The surface this nanobody covered was a patch of mostly β-strands, hydrophobic in the middle and bordered by charged and polar side chains. It belongs to a TIGR03067 domain-containing protein from Gemmata. All structures and binding outcomes here were computed, with no affinity measurement behind them.

Target sequence: MRIPLLTVLTTIALVLAPARGADETTEKELKRFQGEWKVVELTKDGETRKRDKLKDQAWSFKGDKLVPLDNKDDVATIKIDPSKKPAALDIIDKSGDRVESIYKFTGDDKLTICGQTDGKRPTEFAAKKGSGAMLFVLERVKK

Starting nanobody sequence: EVQLVESGGGVVQPGGSLRLSCVASRIISSYNSMAWYRQTPGNQRDWLATILFMSIKEYADSVKGRFTVSRDNAKNTVYLQMNSLRPEDTALYYCRDEDNGYWGQGTLVTVSS

The predicted pose of the binder on its target:
Amino acid sequence: MRIPLLTVLTTIALVLAPARGADETTEKELKRFQGEWKVVELTKDGETRKRDKLKDQAWSFKGDKLVPLDNKDDVATIKIDPSKKPAALDIIDKSGDRVESIYKFTGDDKLTICGQTDGKRPTEFAAKKGSGAMLFVLERVKK
Amino acid sequence: EVQLVESGGGVVQPGGSLRLSCVASRIISSYNSMAWYRQTPGNQRDWLATILFMSIKEYADSVKGRFTVSRDNAKNTVYLQMNSLRPEDTALYYCRDEDNGYWGQGTLVTVSS
């Protein structure tokens, strides 16, 4: 029994096509990140630092890049999956080290990110004492 | 199991500058918090500065404006730039992996008038 060459080509095309809609949804969500964000709270090891300790600390999202404004050489690449619960944010530094984080938006101007020192994805937005988690609250810089 | 090796200590005049380096023997996650401490004889180690994920930095009041912490994760290296050095900055300087509790062996800084 001979397998038609056309059947193999059709199968390859079908595998490629379904990813398009997910890419567009992810692209729309990535647009919500864009711009400059000041870090207004950081919780680590159960202790919260607020804006008066963090006022000079801001991050910029440009495309799929995350850039600290006071050290533009410390650029990372981000990848998101808004279909996960909590929504997933991977942060990949220049050395290729991947930190699997979670994120949520509160309106258009507040972003919460949580990650862990072992790089594994957290299941909750918390940074309790001894957990190894860091919880960042960011507010959009308005122009 | 991670070794931290400090270098760059030495003798300087008051008002001088030094740059300390801390090299880790293994890749340290960008989520790891790295810190600098110093110790004088008979005293506890004093925290000076911490660098956190994506270059978030904290400083002790005693060194804020004079010391700058930075990191290069591709080189597994943390730096302490020390400017406007004073005799009271004379100490053994340690780096620490804050999340895993690893300490370096220290590097000596002497500021003599």

Residues are numbered sequentially along each chain, not by an antibody scheme. At the start, the binder's CDR2 residues Phe53, Met54 and Ile56 lay across the hydrophobic patch, all touching the target's Trp59. CDR1 sat by the target's Asp97 and Val99, and CDR3 reached its Lys44. Each mutant was made from the best design so far and compared with it.

S55T left predicted affinity about the same, and the starting design stayed. In CDR2, Ser55 had packed against the target's Pro68 and hydrogen-bonded to its Asp74. Threonine, one methyl group larger, kept the packing but lost the bond, suggesting that this bond was dispensable.

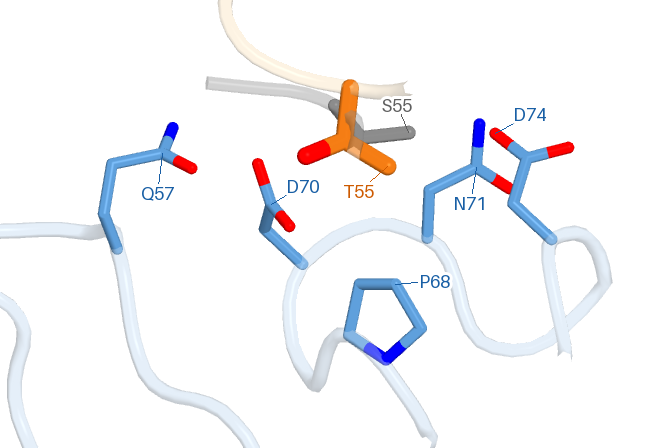
S55T near the target's Pro68 and Asp74, with the old side chain gray, the new one orange and target residues blue. In every panel, a dashed line is a polar contact in that particular model; the discussion ignores those that don't recur across predictions.

S55N was predicted to diminish binding and was dropped. Asparagine kept the hydrogen bond to the target's Asp74, but both it and the neighboring Met54 lost touch with the target's Pro68. Since threonine had been tolerated, a compact fit here may have mattered more than the bond.

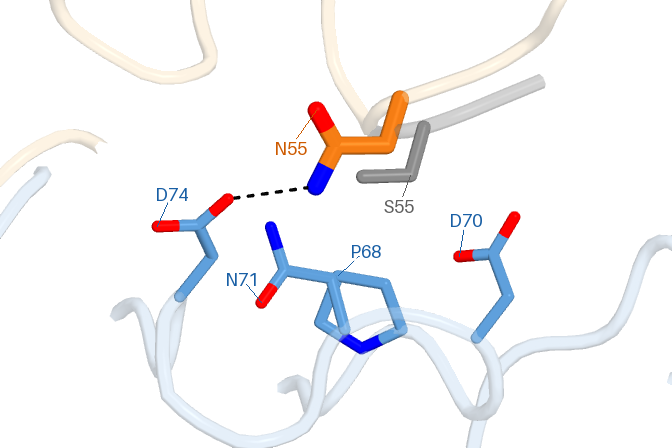
S55N beside the target's Pro68, Asn71 and Asp74.

With K57T, predicted affinity increased, and the mutant became the best design so far. Lys57 in CDR2 had formed a salt bridge with the target's Asp70. Threonine gave that up, kept the backbone hydrogen bond to the target's Gln57 and added a side-chain bond to it. Nearby, the binder's Ser55 also gained contacts, so the benefit may have come from how the surrounding loop settled.

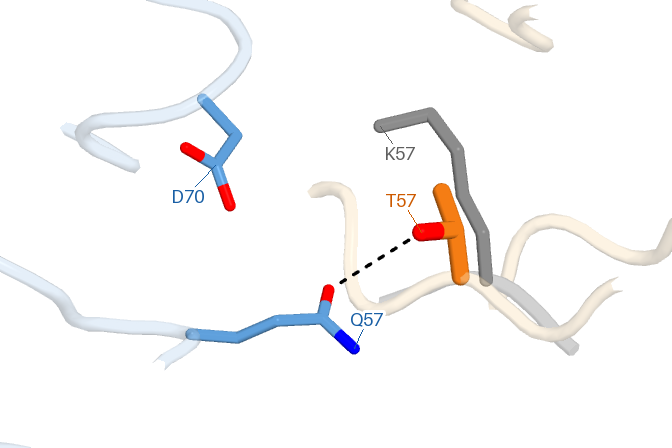
K57T with the target's Gln57 and Asp70.

Y31F+S33T was expected to help, and both CDR1 replacements were carried forward. Tyr31 had lain against the target's Val99, Gly115, Gln116, Thr117 and Met134. Phenylalanine, lacking the hydroxyl, kept Val99 but moved toward Ile91, Asp93, Asp97 and Arg98. Thr33 preserved serine's hydrogen bond to the target's Lys44, and the binder's Ser30 gained bonds to the target's Asp74 and Asp93. Neither replacement could be credited separately.

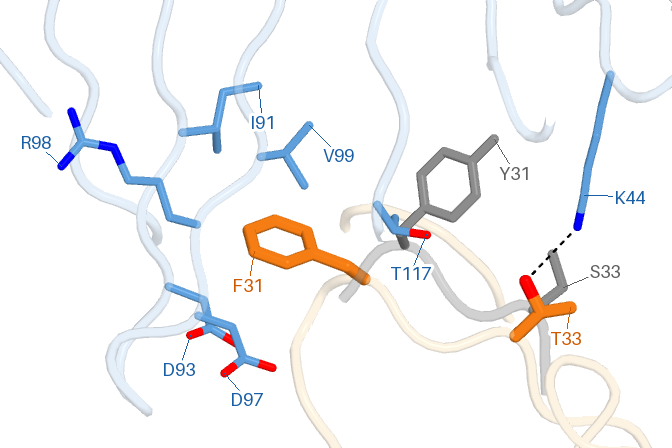
Y31F+S33T with the target's Lys44, Ile91, Asp93, Asp97 and Val99.

N100R made little difference to predicted binding and was not kept. Neither asparagine nor arginine at this CDR3 position touched the target consistently, so the added charge had no evident partner.

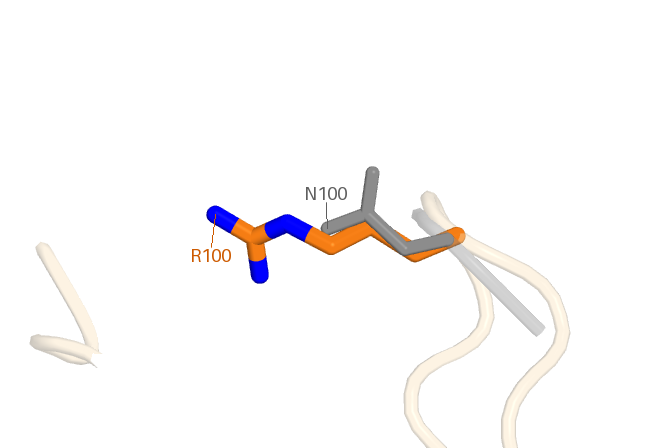
N100R, with no target residue close enough to be drawn.

For S30R+F53Y, predicted binding was much weaker, and the pair was discarded. Arg30 exchanged serine's hydrogen bonds for a salt bridge with the target's Asp93. Tyr53 kept part of phenylalanine's hydrophobic packing but lost the target's Trp59 and Thr117, and the binder shifted on the surface. A bulky arginine or a hydroxyl in nonpolar surroundings could each have been responsible.

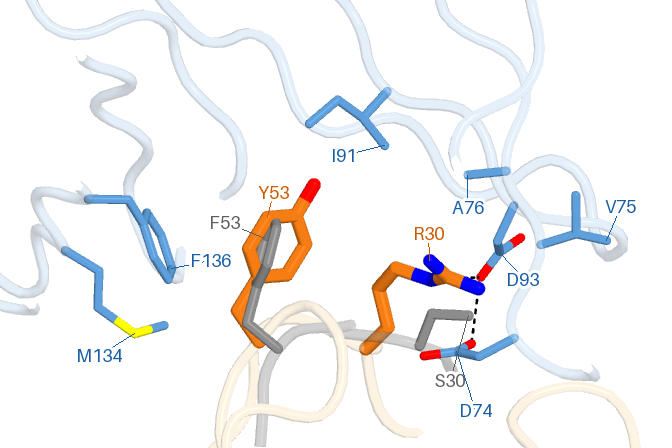
S30R+F53Y among the target's Asp74, Ile91, Asp93, Met134 and Phe136.

The reversal T57K left predicted affinity essentially unchanged, so threonine stayed. Lysine recovered the salt bridge to the target's Asp70 and gave up the side-chain bond to its Gln57, while the backbone bond persisted. Threonine's earlier advantage thus seemed to depend on context, since it was no longer apparent with the altered CDR1.

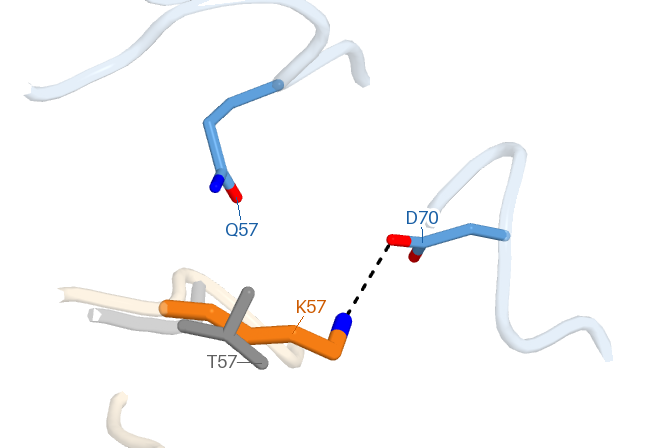
T57K with the target's Gln57 and Asp70.

S29H was expected neither to help nor to hurt, and was set aside. Ser29 in CDR1 had rested against the target's Asp97, and histidine hydrogen-bonded to it. The binder's Ser30 also turned to Asp97, leaving the target's Asp74 and Asp93. One set of polar contacts apparently substituted for another.

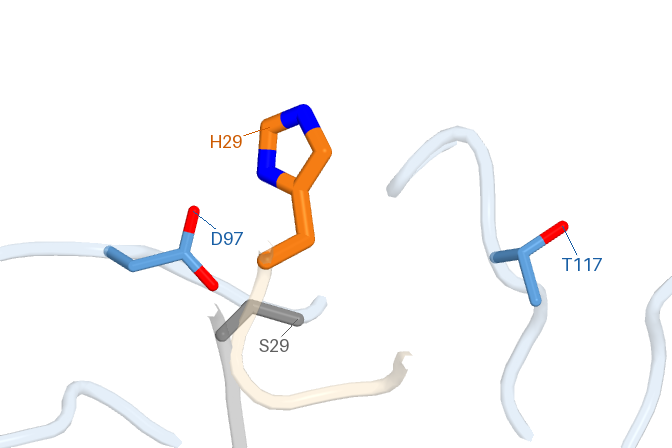
S29H near the target's Asp97 and Thr117, with the old binder laid onto the new pose.

Predicted binding also held steady with F31I, and phenylalanine was retained. Isoleucine left the target's Ile91, Asp93, Asp97 and Arg98 and covered Val99, Gly115, Gln116, Thr117 and Met134, as tyrosine once had. This position evidently accepted either an aromatic or a branched hydrophobic side chain, with Val99 the common partner.

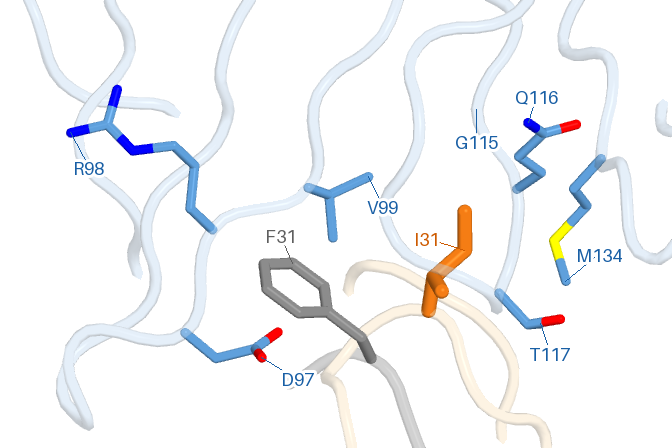
F31I with the target's Asp97, Val99, Gln116, Thr117 and Met134.

S30R+L52I was predicted to diminish binding sharply and was rejected. Arg30 replaced serine's hydrogen bonds with salt bridges to the target's Asp74 and Asp93. In CDR2, Ile52 kept leucine's contact with the target's Leu42 and added Arg49 and Met134. However, the binder moved, and its Phe31 came away from the target's Asp93 and Asp97. Both Arg30 mutants had now shifted and fared badly, which cast suspicion on the long side chain, although it was never tried alone.

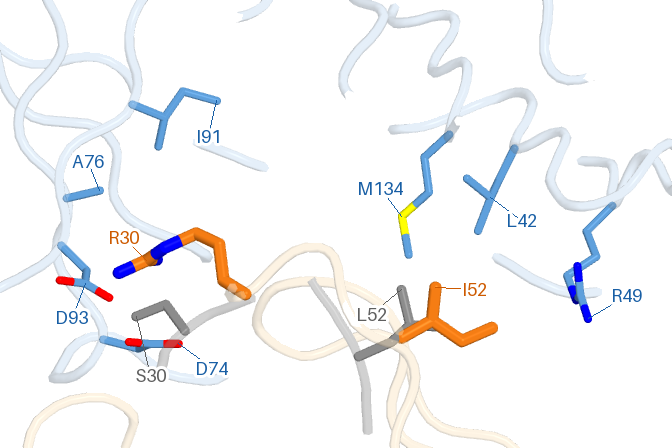
S30R+L52I with the target's Leu42, Arg49, Asp74, Asp93 and Met134.

Predicted affinity decreased greatly with I27V+S55R, which was not kept. Ile27 in CDR1 had only grazed the target's Ser95, and valine made no lasting contact. Arg55 still touched the target's Pro68 and Asn71, and traded serine's hydrogen bonds for a salt bridge to Asp74. Meanwhile the binder's Ser30 lost its hold on the target's Asp74 and Asp93. Crowding by arginine would fit the asparagine result, but valine's share was unknown.

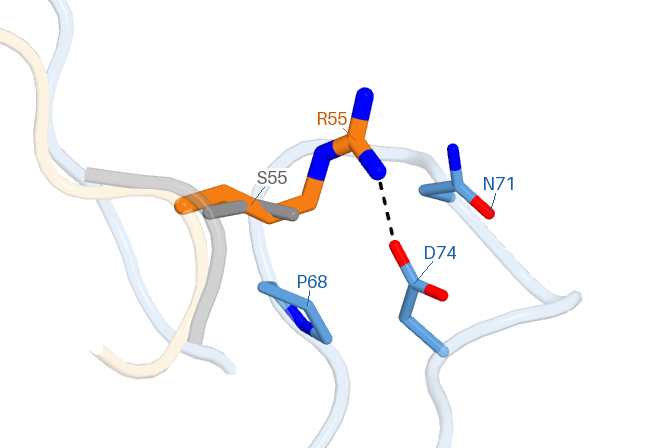
S55R beside the target's Pro68, Asn71 and Asp74.

S30D was expected to hurt severely, and serine stayed. Ser30 had hydrogen-bonded to the target's Asp74 and Asp93, whereas aspartate put a negative charge close to both. The binder's Ser55 and Asn73 each lost a bond to Asp74 too. Repulsion was the likely cause, and together with the arginine mutants this pointed to a site suited to a small, neutral hydrogen-bond donor.

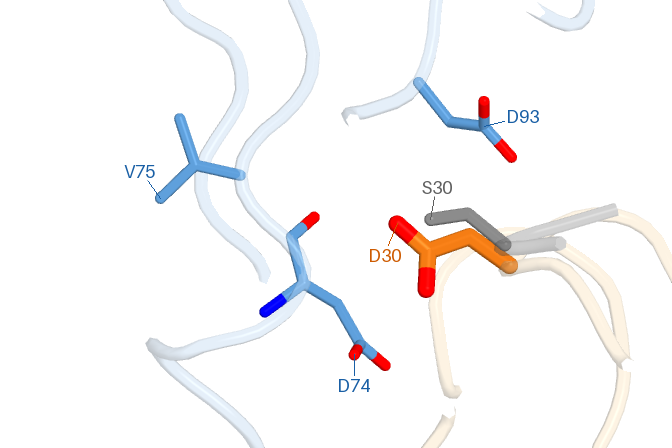
S30D next to the target's Asp74 and Asp93.

M54Y made predicted binding far weaker and was dropped. Met54 had fitted among the target's Trp59, Leu66, Pro68 and Ala76, with a backbone hydrogen bond to Trp59. Tyrosine lost Trp59 entirely and reached toward the target's Asp74 and Asp93, bonding to the backbone of Asp74 and Ala76 as the binder shifted. The rigid ring probably could not fit where flexible methionine had.

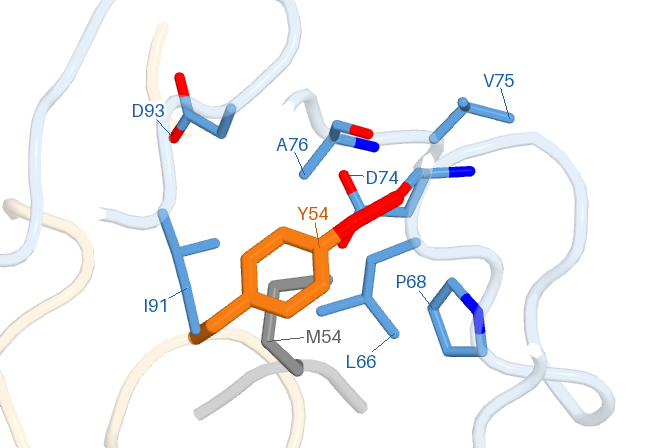
M54Y among the target's Leu66, Pro68, Asp74, Ala76 and Asp93.

With E58P, predicted affinity decreased steeply, so the replacement was discarded. Glu58, at the end of CDR2, had packed against the target's Arg49 and formed a salt bridge with it. Proline kept only the packing, and the binder's Thr33 lost its bond to the target's Lys44. Proline also restricts the backbone and lacks an amide hydrogen, which may have strained this segment.

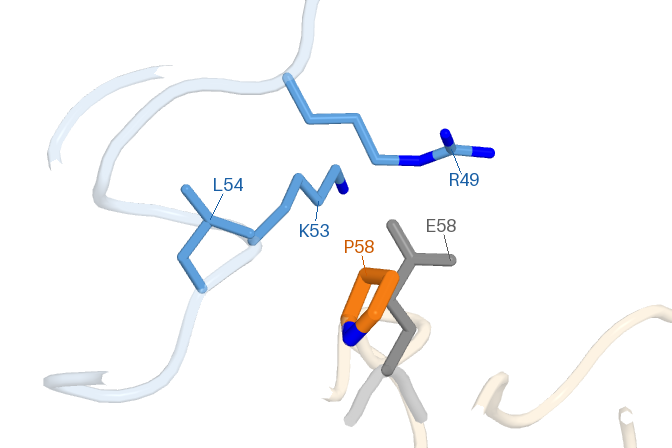
E58P near the target's Arg49, Lys53 and Leu54.

E58L was predicted to boost binding and became the best design so far. Leucine lost the same salt bridge and Thr33 bond as proline, so those losses alone could not explain proline's result. It packed on the target's Arg49, plausibly along the nonpolar stem of that side chain. The binder's Leu52 also gained the target's Phe136, and its Asp61 formed a salt bridge with the target's Lys53.

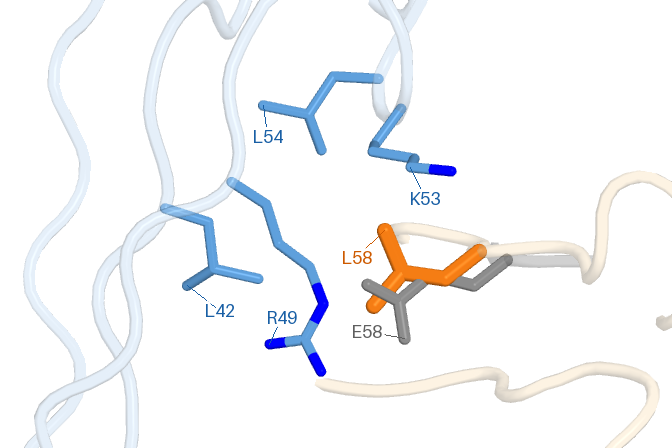
E58L with the target's Leu42, Arg49, Lys53 and Leu54.

M54Y+T57H was expected to hurt greatly and was not carried forward. Tyr54 lost all of methionine's partners and touched only the target's Asp74 and Asp93. His57 rested on the target's Asp70, without either of threonine's bonds to Gln57, and the binder moved. M54Y had been damaging alone, so histidine's own effect remained unclear.

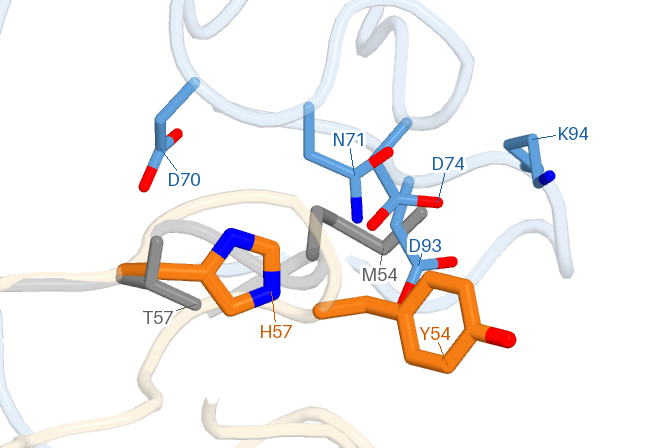
M54Y+T57H near the target's Asp70, Asp74 and Asp93, with the old binder laid onto the new pose.

Predicted binding was much weaker with I56Y, and isoleucine was retained. Tyrosine kept isoleucine's contacts with the target's Val39, Gln57 and Trp59 and added Leu42, Leu54 and Phe136, while the binder's Leu52 lost Phe136. The contacts alone did not explain so large a drop, though the ring may have overfilled the space.

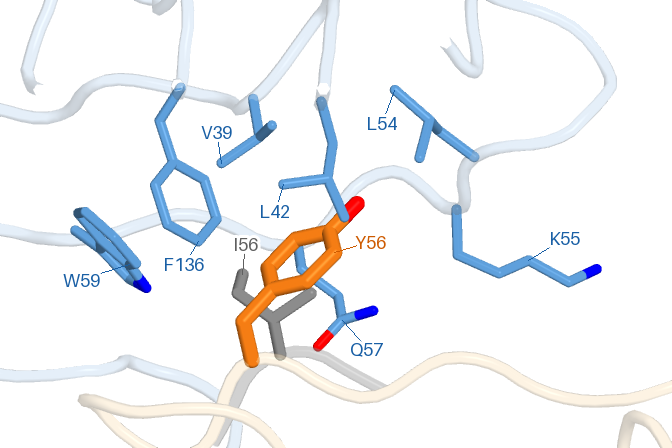
I56Y among the target's Val39, Leu42, Leu54, Gln57, Trp59 and Phe136.

F31S+L58I was predicted to diminish binding greatly and was rejected. Phe31 had covered a broad area around the target's Ile91 and Val99, whereas serine merely brushed Asp93, Val99 and Thr117. Ile58 packed on the target's Arg49 as leucine had. Lost hydrophobic bulk at position 31 seemed the likelier cause, given that isoleucine had been tolerated there, but the two replacements were not separated.

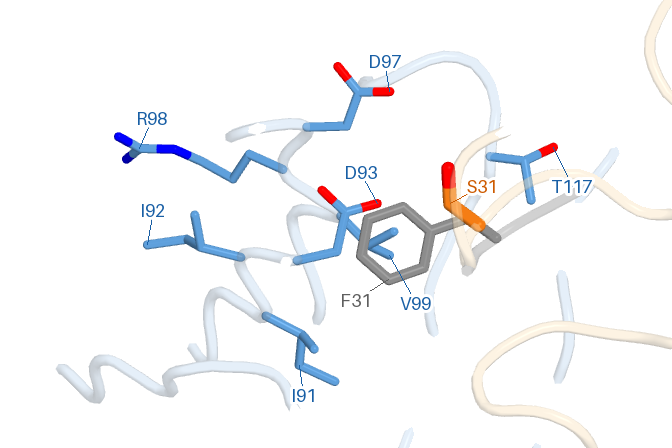
F31S with the target's Ile91, Asp93, Asp97, Val99 and Thr117.

The best design overall carried Y31F+S33T+K57T+E58L. Its predicted binding was far stronger than that of the starting nanobody, and its interface was modelled with confidence.

Final nanobody sequence: EVQLVESGGGVVQPGGSLRLSCVASRIISSFNTMAWYRQTPGNQRDWLATILFMSITLYADSVKGRFTVSRDNAKNTVYLQMNSLRPEDTALYYCRDEDNGYWGQGTLVTVSS

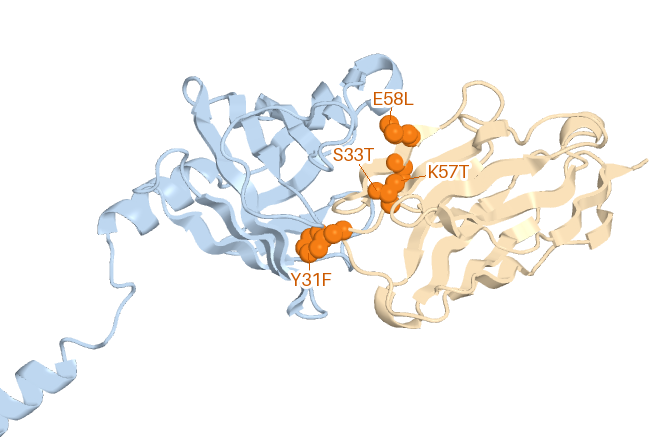
The final complex, with the target pale blue, the binder pale orange and side chains that differ from the start as orange spheres.

Overall, the predictions favored a well-fitted hydrophobic center in CDR2. The binder's Phe53 lay on the target's Trp59, Ile91, Met134 and Phe136, flexible Met54 by Trp59, Leu66 and Pro68, and compact Ile56 by Val39 and Trp59. Position 31 did best with a sizeable hydrophobic side chain over the target's Val99, and position 58 with leucine against its Arg49. Around the target's Asp74 and Asp93, the preference was for small, neutral hydroxyl side chains at binder positions 30 and 55. Position 57 accepted threonine or lysine, both keeping the backbone bond to the target's Gln57.

The predictions argued against tyrosine at binder positions 54 and 56, aspartate at 30, asparagine at 55 and proline at 58. Arginine at 30 or 55, tyrosine at 53 and serine at 31 also looked unfavorable, though each was seen only in a pair. On this surface, the modelled fit of a side chain appeared to count for more than an extra salt bridge.